Scientist: The target is peptide deformylase, with this sequence: MILPIVAYGADILRSKGKEITPDYPNLAKLIEDMWETMYASNGVGLAAPQINKDIRLFVMDSAQIFENQEEDEKGKYPDEPGTKQVFINAKIKSLEGDEWAYNEGCLSIPKIREDVMRSETVTLTYVDENFVPQEKTFNGITARIILHEYDHIEGKLFIDYLKPFKRKLLGGKLEDIKKGKVRADYKMIFPK

The starting binder is: QRAYEARLKRFARRLRRRLPDLSDAEAEREARRFVREVEEEGGRGGPAFMNMQLNAVIRRFRRR

A model of the two together, with the target as the first chain:
Amino acid sequence: MILPIVAYGADILRSKGKEITPDYPNLAKLIEDMWETMYASNGVGLAAPQINKDIRLFVMDSAQIFENQEEDEKGKYPDEPGTKQVFINAKIKSLEGDEWAYNEGCLSIPKIREDVMRSETVTLTYVDENFVPQEKTFNGITARIILHEYDHIEGKLFIDYLKPFKRKLLGGKLEDIKKGKVRADYKMIFPK
Amino acid sequence: QRAYEARLKRFARRLRRRLPDLSDAEAEREARRFVREVEEEGGRGGPAFMNMQLNAVIRRFRRR
């Protein structure tokens, strides 16, 4: 089922997600719906707070970025050909490498994209959809997506990294999103 | 104007190559949506962003 996306301004986007256990009700169905919602919205990642669940769960698929590359595009990123994974109860173990700028967008903040500085490499501890423990290091665009989604389960948004002048320029657009005055190609829930 | 036309043509050409049954009108419509995102929404029109958008369109059409 395709779920509505929670819009900027909703309180749940500012809450830390709760850890879950294998007995979380209908978890397999929720993950399936999150995948379907992410793909239908043309996203590369989706966090549970964005579909109105206050839990430490996100999904991502960086393979979408590397599929069907032109020959002159291949080999430019260390994380080719990408990966598709579920992250449950994730915690950052370490950040490494230089920060680099990447143009980020967010399904909860439609029609806004900005350059954001983040570390090039992240090591996470988490469990997969079968609650099997994982500790993995990610780099490239995959790490970028993971860091973006991880912020969601920590109550952070990519606009939090913008300089004051840039944030001021976006104030009107952000207020319009909060009020539902935005046209997105996917269903959204707006704060009251 | 020439940059706009070039991005539009490149995106549409890549779509038709991957979806050979796609009509010219459908390909042009999707290419115009992509270029709009680059110009109106603060997107950087780099190769990774173009490829992401291209694959999203391909995935949507193949599910129909």

Colleague: Every structure and effect we discuss is a computed prediction, not a measurement.

Scientist: With G43T and P47R, is the binder predicted to become less sticky toward the target?

Colleague: Yes, it is predicted to be less sticky. The binder's loop residue G43 grazes target N103 and R113, while P47, in helix 3, rests against target E73. The variant cannot be placed reliably. Losing glycine's flexibility or proline's rigidity might matter, but neither is tested alone. The starting design remains the baseline.

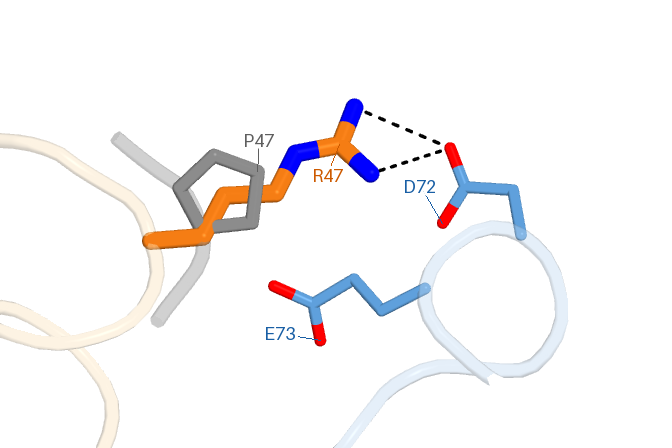
P47R is shown with target D72 and E73, with the old side chain gray, the new one orange and target residues blue. Only one of the repeated predictions is pictured each time, with dashes for its possible hydrogen bonds; the text counts only contacts that most of the models share.

Scientist: Pick a word for binding with P47L and N55Q: stronger or weaker?

Colleague: Weaker, as modelled, so both are dropped. In the baseline, N55 on binder helix 3 hydrogen-bonds to target N68 and the backbone of Q64 and E67. The variant has no dependable placement, and disturbing either that network or binder P47 could be responsible.

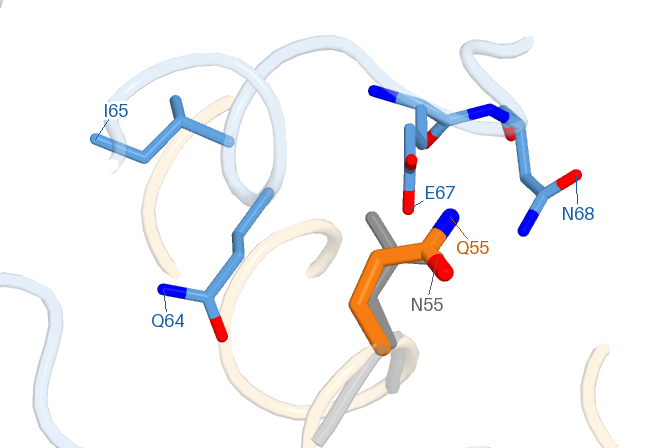
N55Q is shown with target Q64, I65, E67 and N68, with the variant laid onto the earlier design's pose.

Scientist: Is N55Q alone predicted to bind more strongly?

Colleague: No, predicted binding is weaker, and N55 stays. Glutamine carries the same amide one carbon farther out, which may fit the target's Q64 to N68 stretch poorly in this particular baseline. That is an inference, since the new contacts are uncertain.

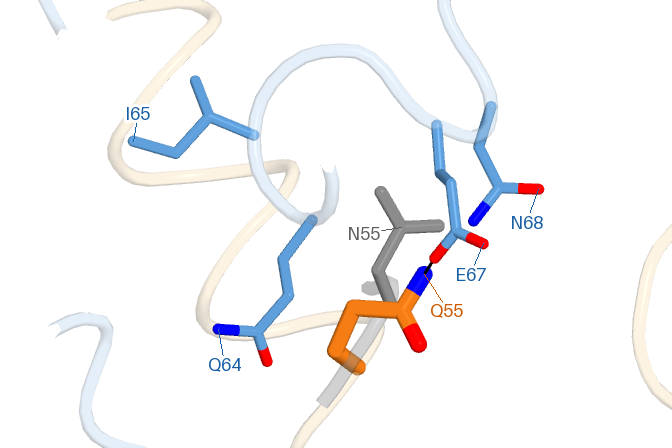
N55Q is shown with target Q64, I65, E67 and N68.

Scientist: Evaluate the effect of R18K, R44K and P47V on affinity.

Colleague: Predicted affinity increases, and this design becomes the baseline. In binder helix 1, K18 still touches target N68 but loses the hydrogen bond. In the loop, K44 keeps the salt bridge to target D115. V47 trades proline's contact with target E73 for Y77, Y102 and I141, while neighboring A48 gains contacts with target I65 and Y102. Reaching this hydrophobic patch plausibly helps, though no single mutation can take the credit.

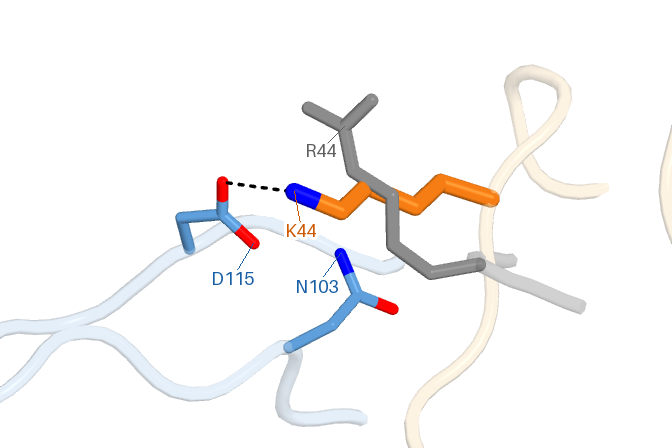
R44K is shown with target N103 and D115.

Scientist: With E40D and E41D, does the binder become less sticky?

Colleague: Yes, less sticky in the prediction, so the baseline stands. These helix 2 glutamates form salt bridges with target K111 and R113, respectively. Both bridges disappear, although binder D41 still lies against those residues. Aspartate preserves the charge, so its shorter reach may be the trouble when both positions change together.

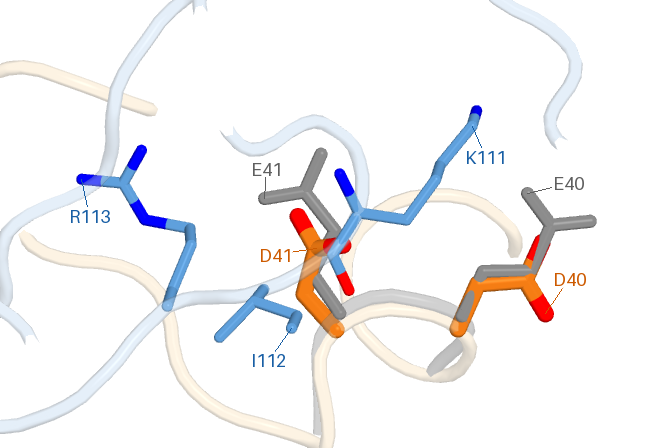
E41D and E40D are shown with target K111, I112 and R113.

Scientist: Stronger or weaker with E37Q and E41V?

Colleague: Stronger, by the prediction, and both carry forward. In helix 2, binder position 37 goes from no lasting contact to brushing target D185, and removing its negative charge may suit that acidic neighbor. V41 gives up the salt bridge to target R113 but stays against K111 and R113, whose long carbon stems can accommodate a nonpolar partner. Either mutation could supply the gain.

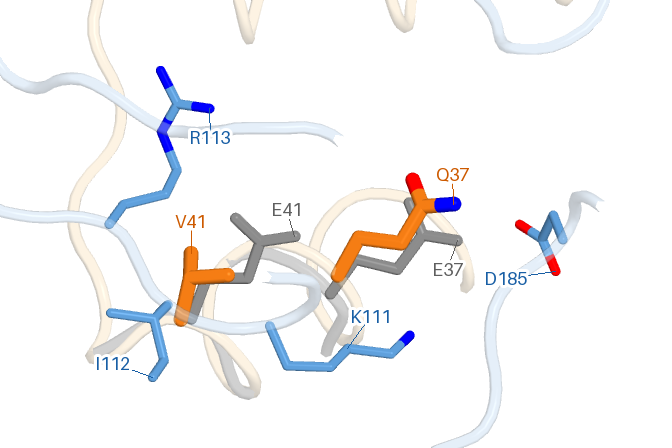
E41V and E37Q are shown with target K111, I112, R113 and D185.

Scientist: Is the design with R33L and R59A predicted to bind more strongly?

Colleague: No, predicted binding is comparable, and neither is kept. Binder helix 2 loses R33's faint contact with target D185. Helix 3 loses R59's hydrogen bond to target Q64 and salt bridge to E67. Those links may be dispensable, or offset as binder R14 gains a hydrogen bond to the backbone of target N68.

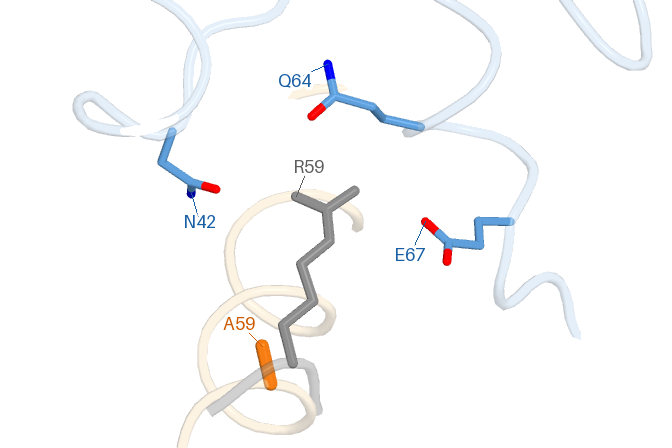
R59A is shown with target N42, Q64 and E67.

Scientist: What do E5D, F49M and N55Q do to affinity?

Colleague: Computed affinity falls sharply, leaving the baseline unchanged. Binder E5, in helix 1, has no stable target partner, but F49 in helix 3 leans on target R113, and N55 hydrogen-bonds to target Q64 and N68. Methionine lacks the flat ring that can lie against arginine. Without a trustworthy model of this complex, though, the cause stays open.

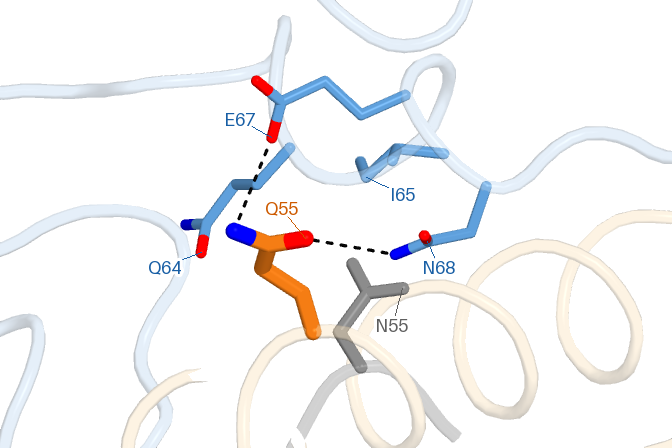
N55Q is shown with target Q64, I65, E67 and N68.

Scientist: Do R17K, E40D and V47L make the binder less sticky?

Colleague: Yes, it is expected to be less sticky, so none is retained. In helix 1, K17 loses arginine's salt bridge to target E70, whereas D40 keeps the bridge to target K111. L47 meets target E73 instead of Y77 and I141. The lost charge pair and the lost hydrophobic contacts are both plausible costs.

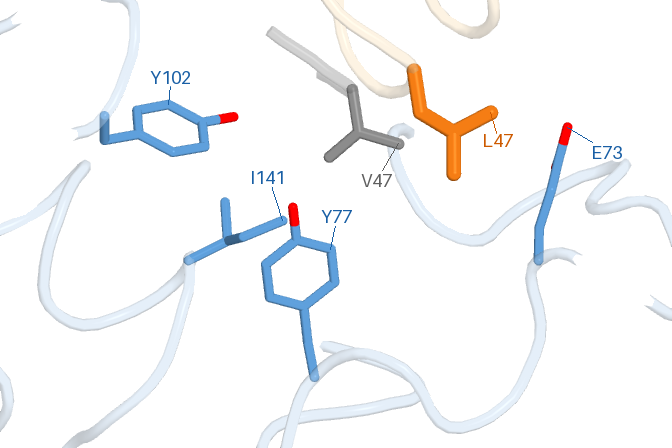
V47L is shown with target E73, Y77, Y102 and I141.

Scientist: Which word fits binding with A48P and M52V: stronger or weaker?

Colleague: Stronger, as computed, making this the baseline. Both sit in binder helix 3. A48 touches target I65 and makes a backbone hydrogen bond to Y102. Proline gives up that bond but nestles among target I65, Y77, Y102 and I141. V52 keeps methionine's contact with target V44 and exchanges N42 and Q64 for I65. Proline is often tolerated near a helix's start, and its ring may fill this hydrophobic patch better, but valine could contribute too.

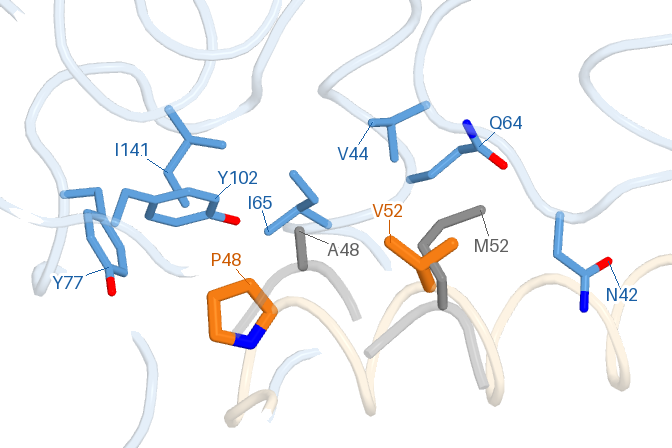
M52V and A48P are shown with target N42, V44, Q64, I65, Y77, Y102 and I141.

Scientist: Are K18N and N51S predicted to strengthen binding?

Colleague: No, predicted binding is far weaker, and both are dropped. Binder K18 rests on target N68, while N51 in helix 3 touches target I65 and hydrogen-bonds to its backbone and to E73. Both replacements are shorter and might fall out of reach, but the variant's placement is too uncertain to tell.

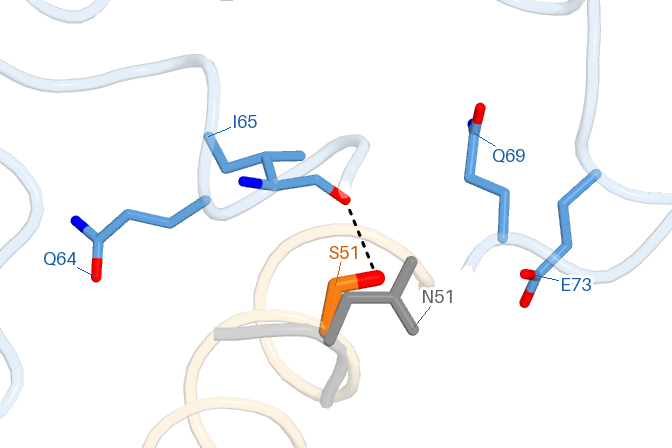
N51S is shown with target Q64, I65, Q69 and E73.

Scientist: Evaluate the effect of N51L on affinity.

Colleague: Modelled affinity increases, and L51 joins the baseline. Leucine gives up asparagine's hydrogen bonds and sits against target I65 and Q69, while binder R10 gains a salt bridge to target E70. This gain belongs to a single mutation, and it suggests that nonpolar bulk beside target I65 is worth more than those polar links.

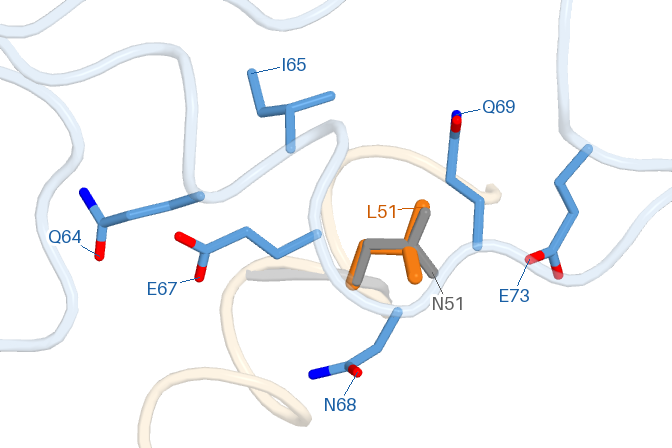
N51L is shown with target Q64, I65, E67, N68, Q69 and E73.

Scientist: With K18Y, Q37K and K44W, does the binder become less sticky?

Colleague: Yes, much less sticky in the prediction, so the baseline holds. Y18 still touches target N68, and K37 turns a hydrogen bond with target D185 into a salt bridge. However, W44 only skims target N103, losing lysine's salt bridge to E114 and hydrogen bond to the R113 backbone. Binder E40 also loses its bridge to target K111. A bulky ring may suit this polar stretch poorly, although its effect is not isolated.

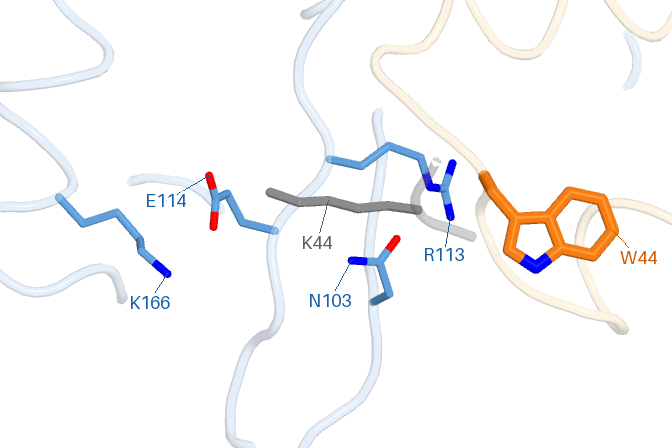
K44W is shown with target N103, R113, E114 and K166.

Scientist: Stronger or weaker with R10E, E40D and V41M?

Colleague: Neither; predicted binding is about equal, and the baseline stays. In helix 1, R10E removes salt bridges to target E70 and E73 and puts a negative charge near E70, but binder R13 picks up a bridge to that residue, perhaps compensating. D40 still pairs with target K111. M41 keeps contact with target K111 and R113 while losing I112.

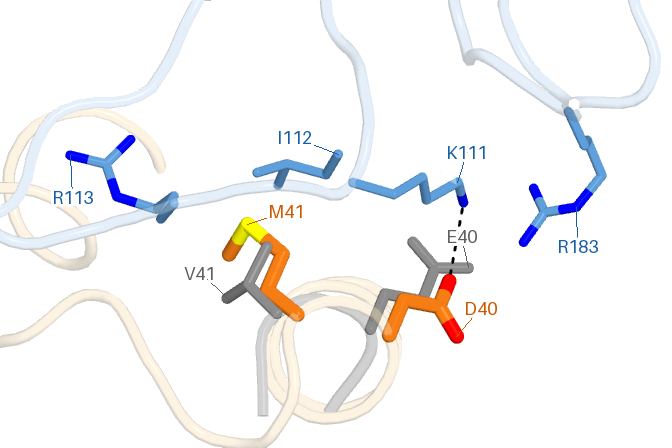
V41M and E40D are shown with target K111, I112, R113 and R183.

Scientist: Is the design with R17K and N55Q predicted to bind more strongly?

Colleague: No, it is predicted to be comparable and is not adopted. K17 loses the salt bridge to target E70. Q55 loses the hydrogen bonds to the backbone of target Q64 and E67, yet touches both and still bonds to N68. The earlier penalty for N55Q therefore seems to depend on the surrounding binder sequence.

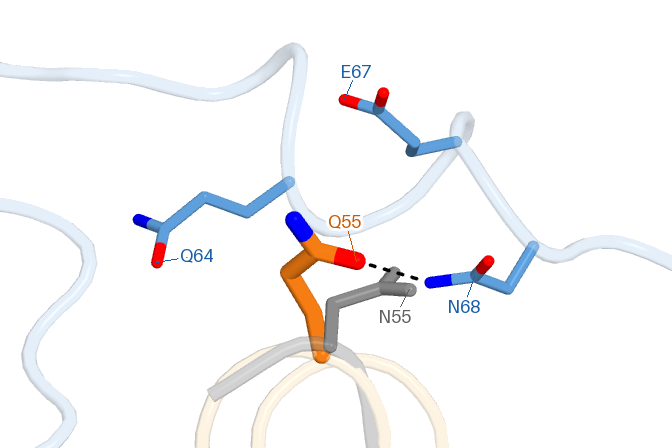
N55Q is shown with target Q64, E67 and N68.

Scientist: How do R14N and I58Q affect affinity?

Colleague: Predicted affinity drops greatly, so neither is kept. R14, in binder helix 1, forms salt bridges with target E70 and E73 and hydrogen-bonds to the N68 backbone. The shorter, neutral asparagine merely touches target E70. In helix 3, position 58 grazes target N68 either way. That points toward the lost arginine, without clearing I58Q.

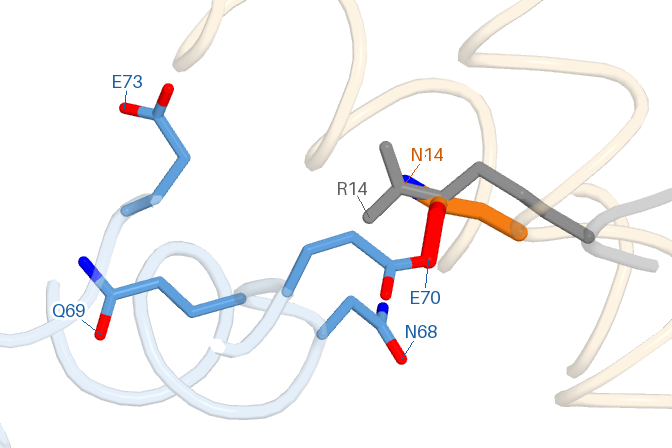
R14N is shown with target N68, Q69, E70 and E73.

Scientist: Do F11M, V47L and F49M leave the binder less sticky?

Colleague: Yes, far less sticky as modelled, and the baseline is unchanged. Binder position 11, in helix 1, has no lasting target contact before or after. Positions 47 and 49 still meet target E73 and R113, respectively, so the direct contacts don't explain the drop. Elsewhere, binder P48 loses target I65 and Y77, but similar losses accompany designs that fare about as well as the baseline.

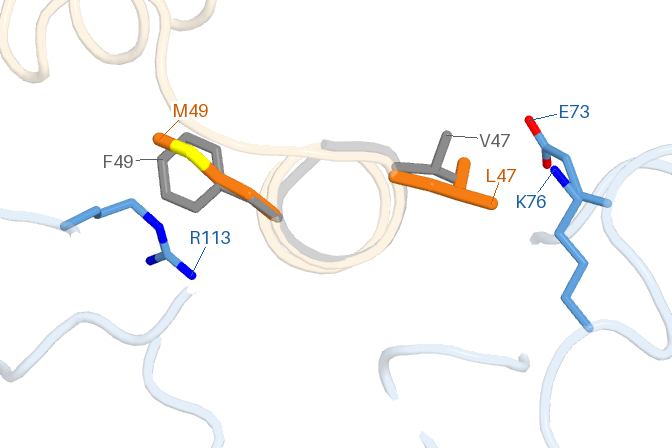
V47L and F49M are shown with target E73, K76 and R113.

Scientist: Pick a word for binding with K44N and R60H: stronger or weaker?

Colleague: Much weaker, by the prediction, so both are dropped. Binder K44 pairs with target E114 and bonds to the R113 backbone, while R60 in helix 3 hydrogen-bonds to target N42. Both mutations reduce reach and positive charge, which could break those links, but no reliable arrangement emerges for the variant.

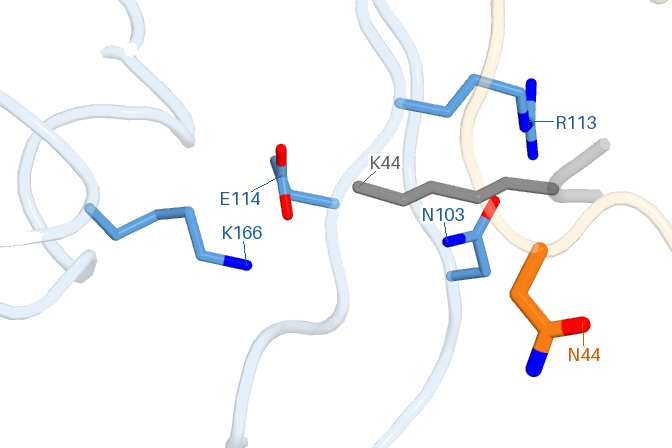
K44N is shown with target N103, R113, E114 and K166, with the variant laid onto the earlier design's pose.

Scientist: Which design is best overall?

Colleague: The one carrying R18K, E37Q, E41V, R44K, P47V, A48P, N51L and M52V, which is predicted to bind far better than the start. Its sequence is: QRAYEARLKRFARRLRRKLPDLSDAEAEREARRFVRQVEEVGGKGGVPFMLVQLNAVIRRFRRR

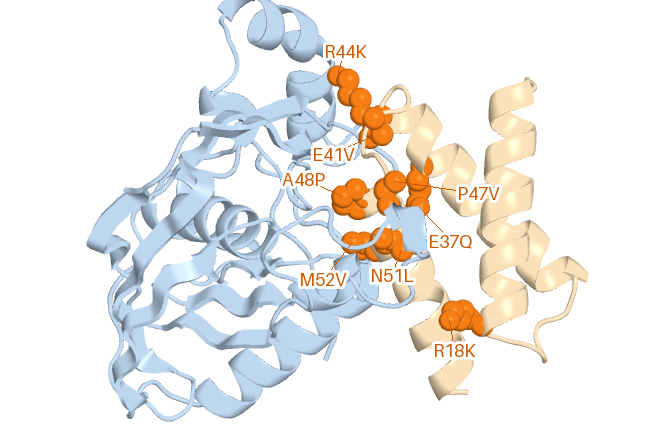
The whole final complex is shown with the target pale blue, the binder pale orange and side chains that differ from the start as orange spheres.

Scientist: What does this target want from a binder?

Colleague: The predictions favor a nonpolar face on binder helix 3, with P48 among target I65, Y77, Y102 and I141, L51 beside target I65 and Q69, V52 against target V44, and aromatic F49 against target R113. Only L51 has its benefit isolated. Farther along, an amide at binder position 55 hydrogen-bonds to target N68, with asparagine the safer choice.

Around that face, they favor complementary charges: binder R14 facing target E70 and E73, a long basic residue at binder position 44 near target E114 and D115, and an acid at position 40 for target K111. A nonpolar side chain at binder position 41 suits the target's K111 to R113 stretch. Binder R10, R33 and R59 appear more replaceable.

They argue against removing the positive charge at binder position 14 or 44, shortening positions 40 and 41 to aspartate together, and placing leucine at 47, methionine at 49 or serine at 51. Each of those warnings comes from combined mutations, so the blame on any one position remains an inference.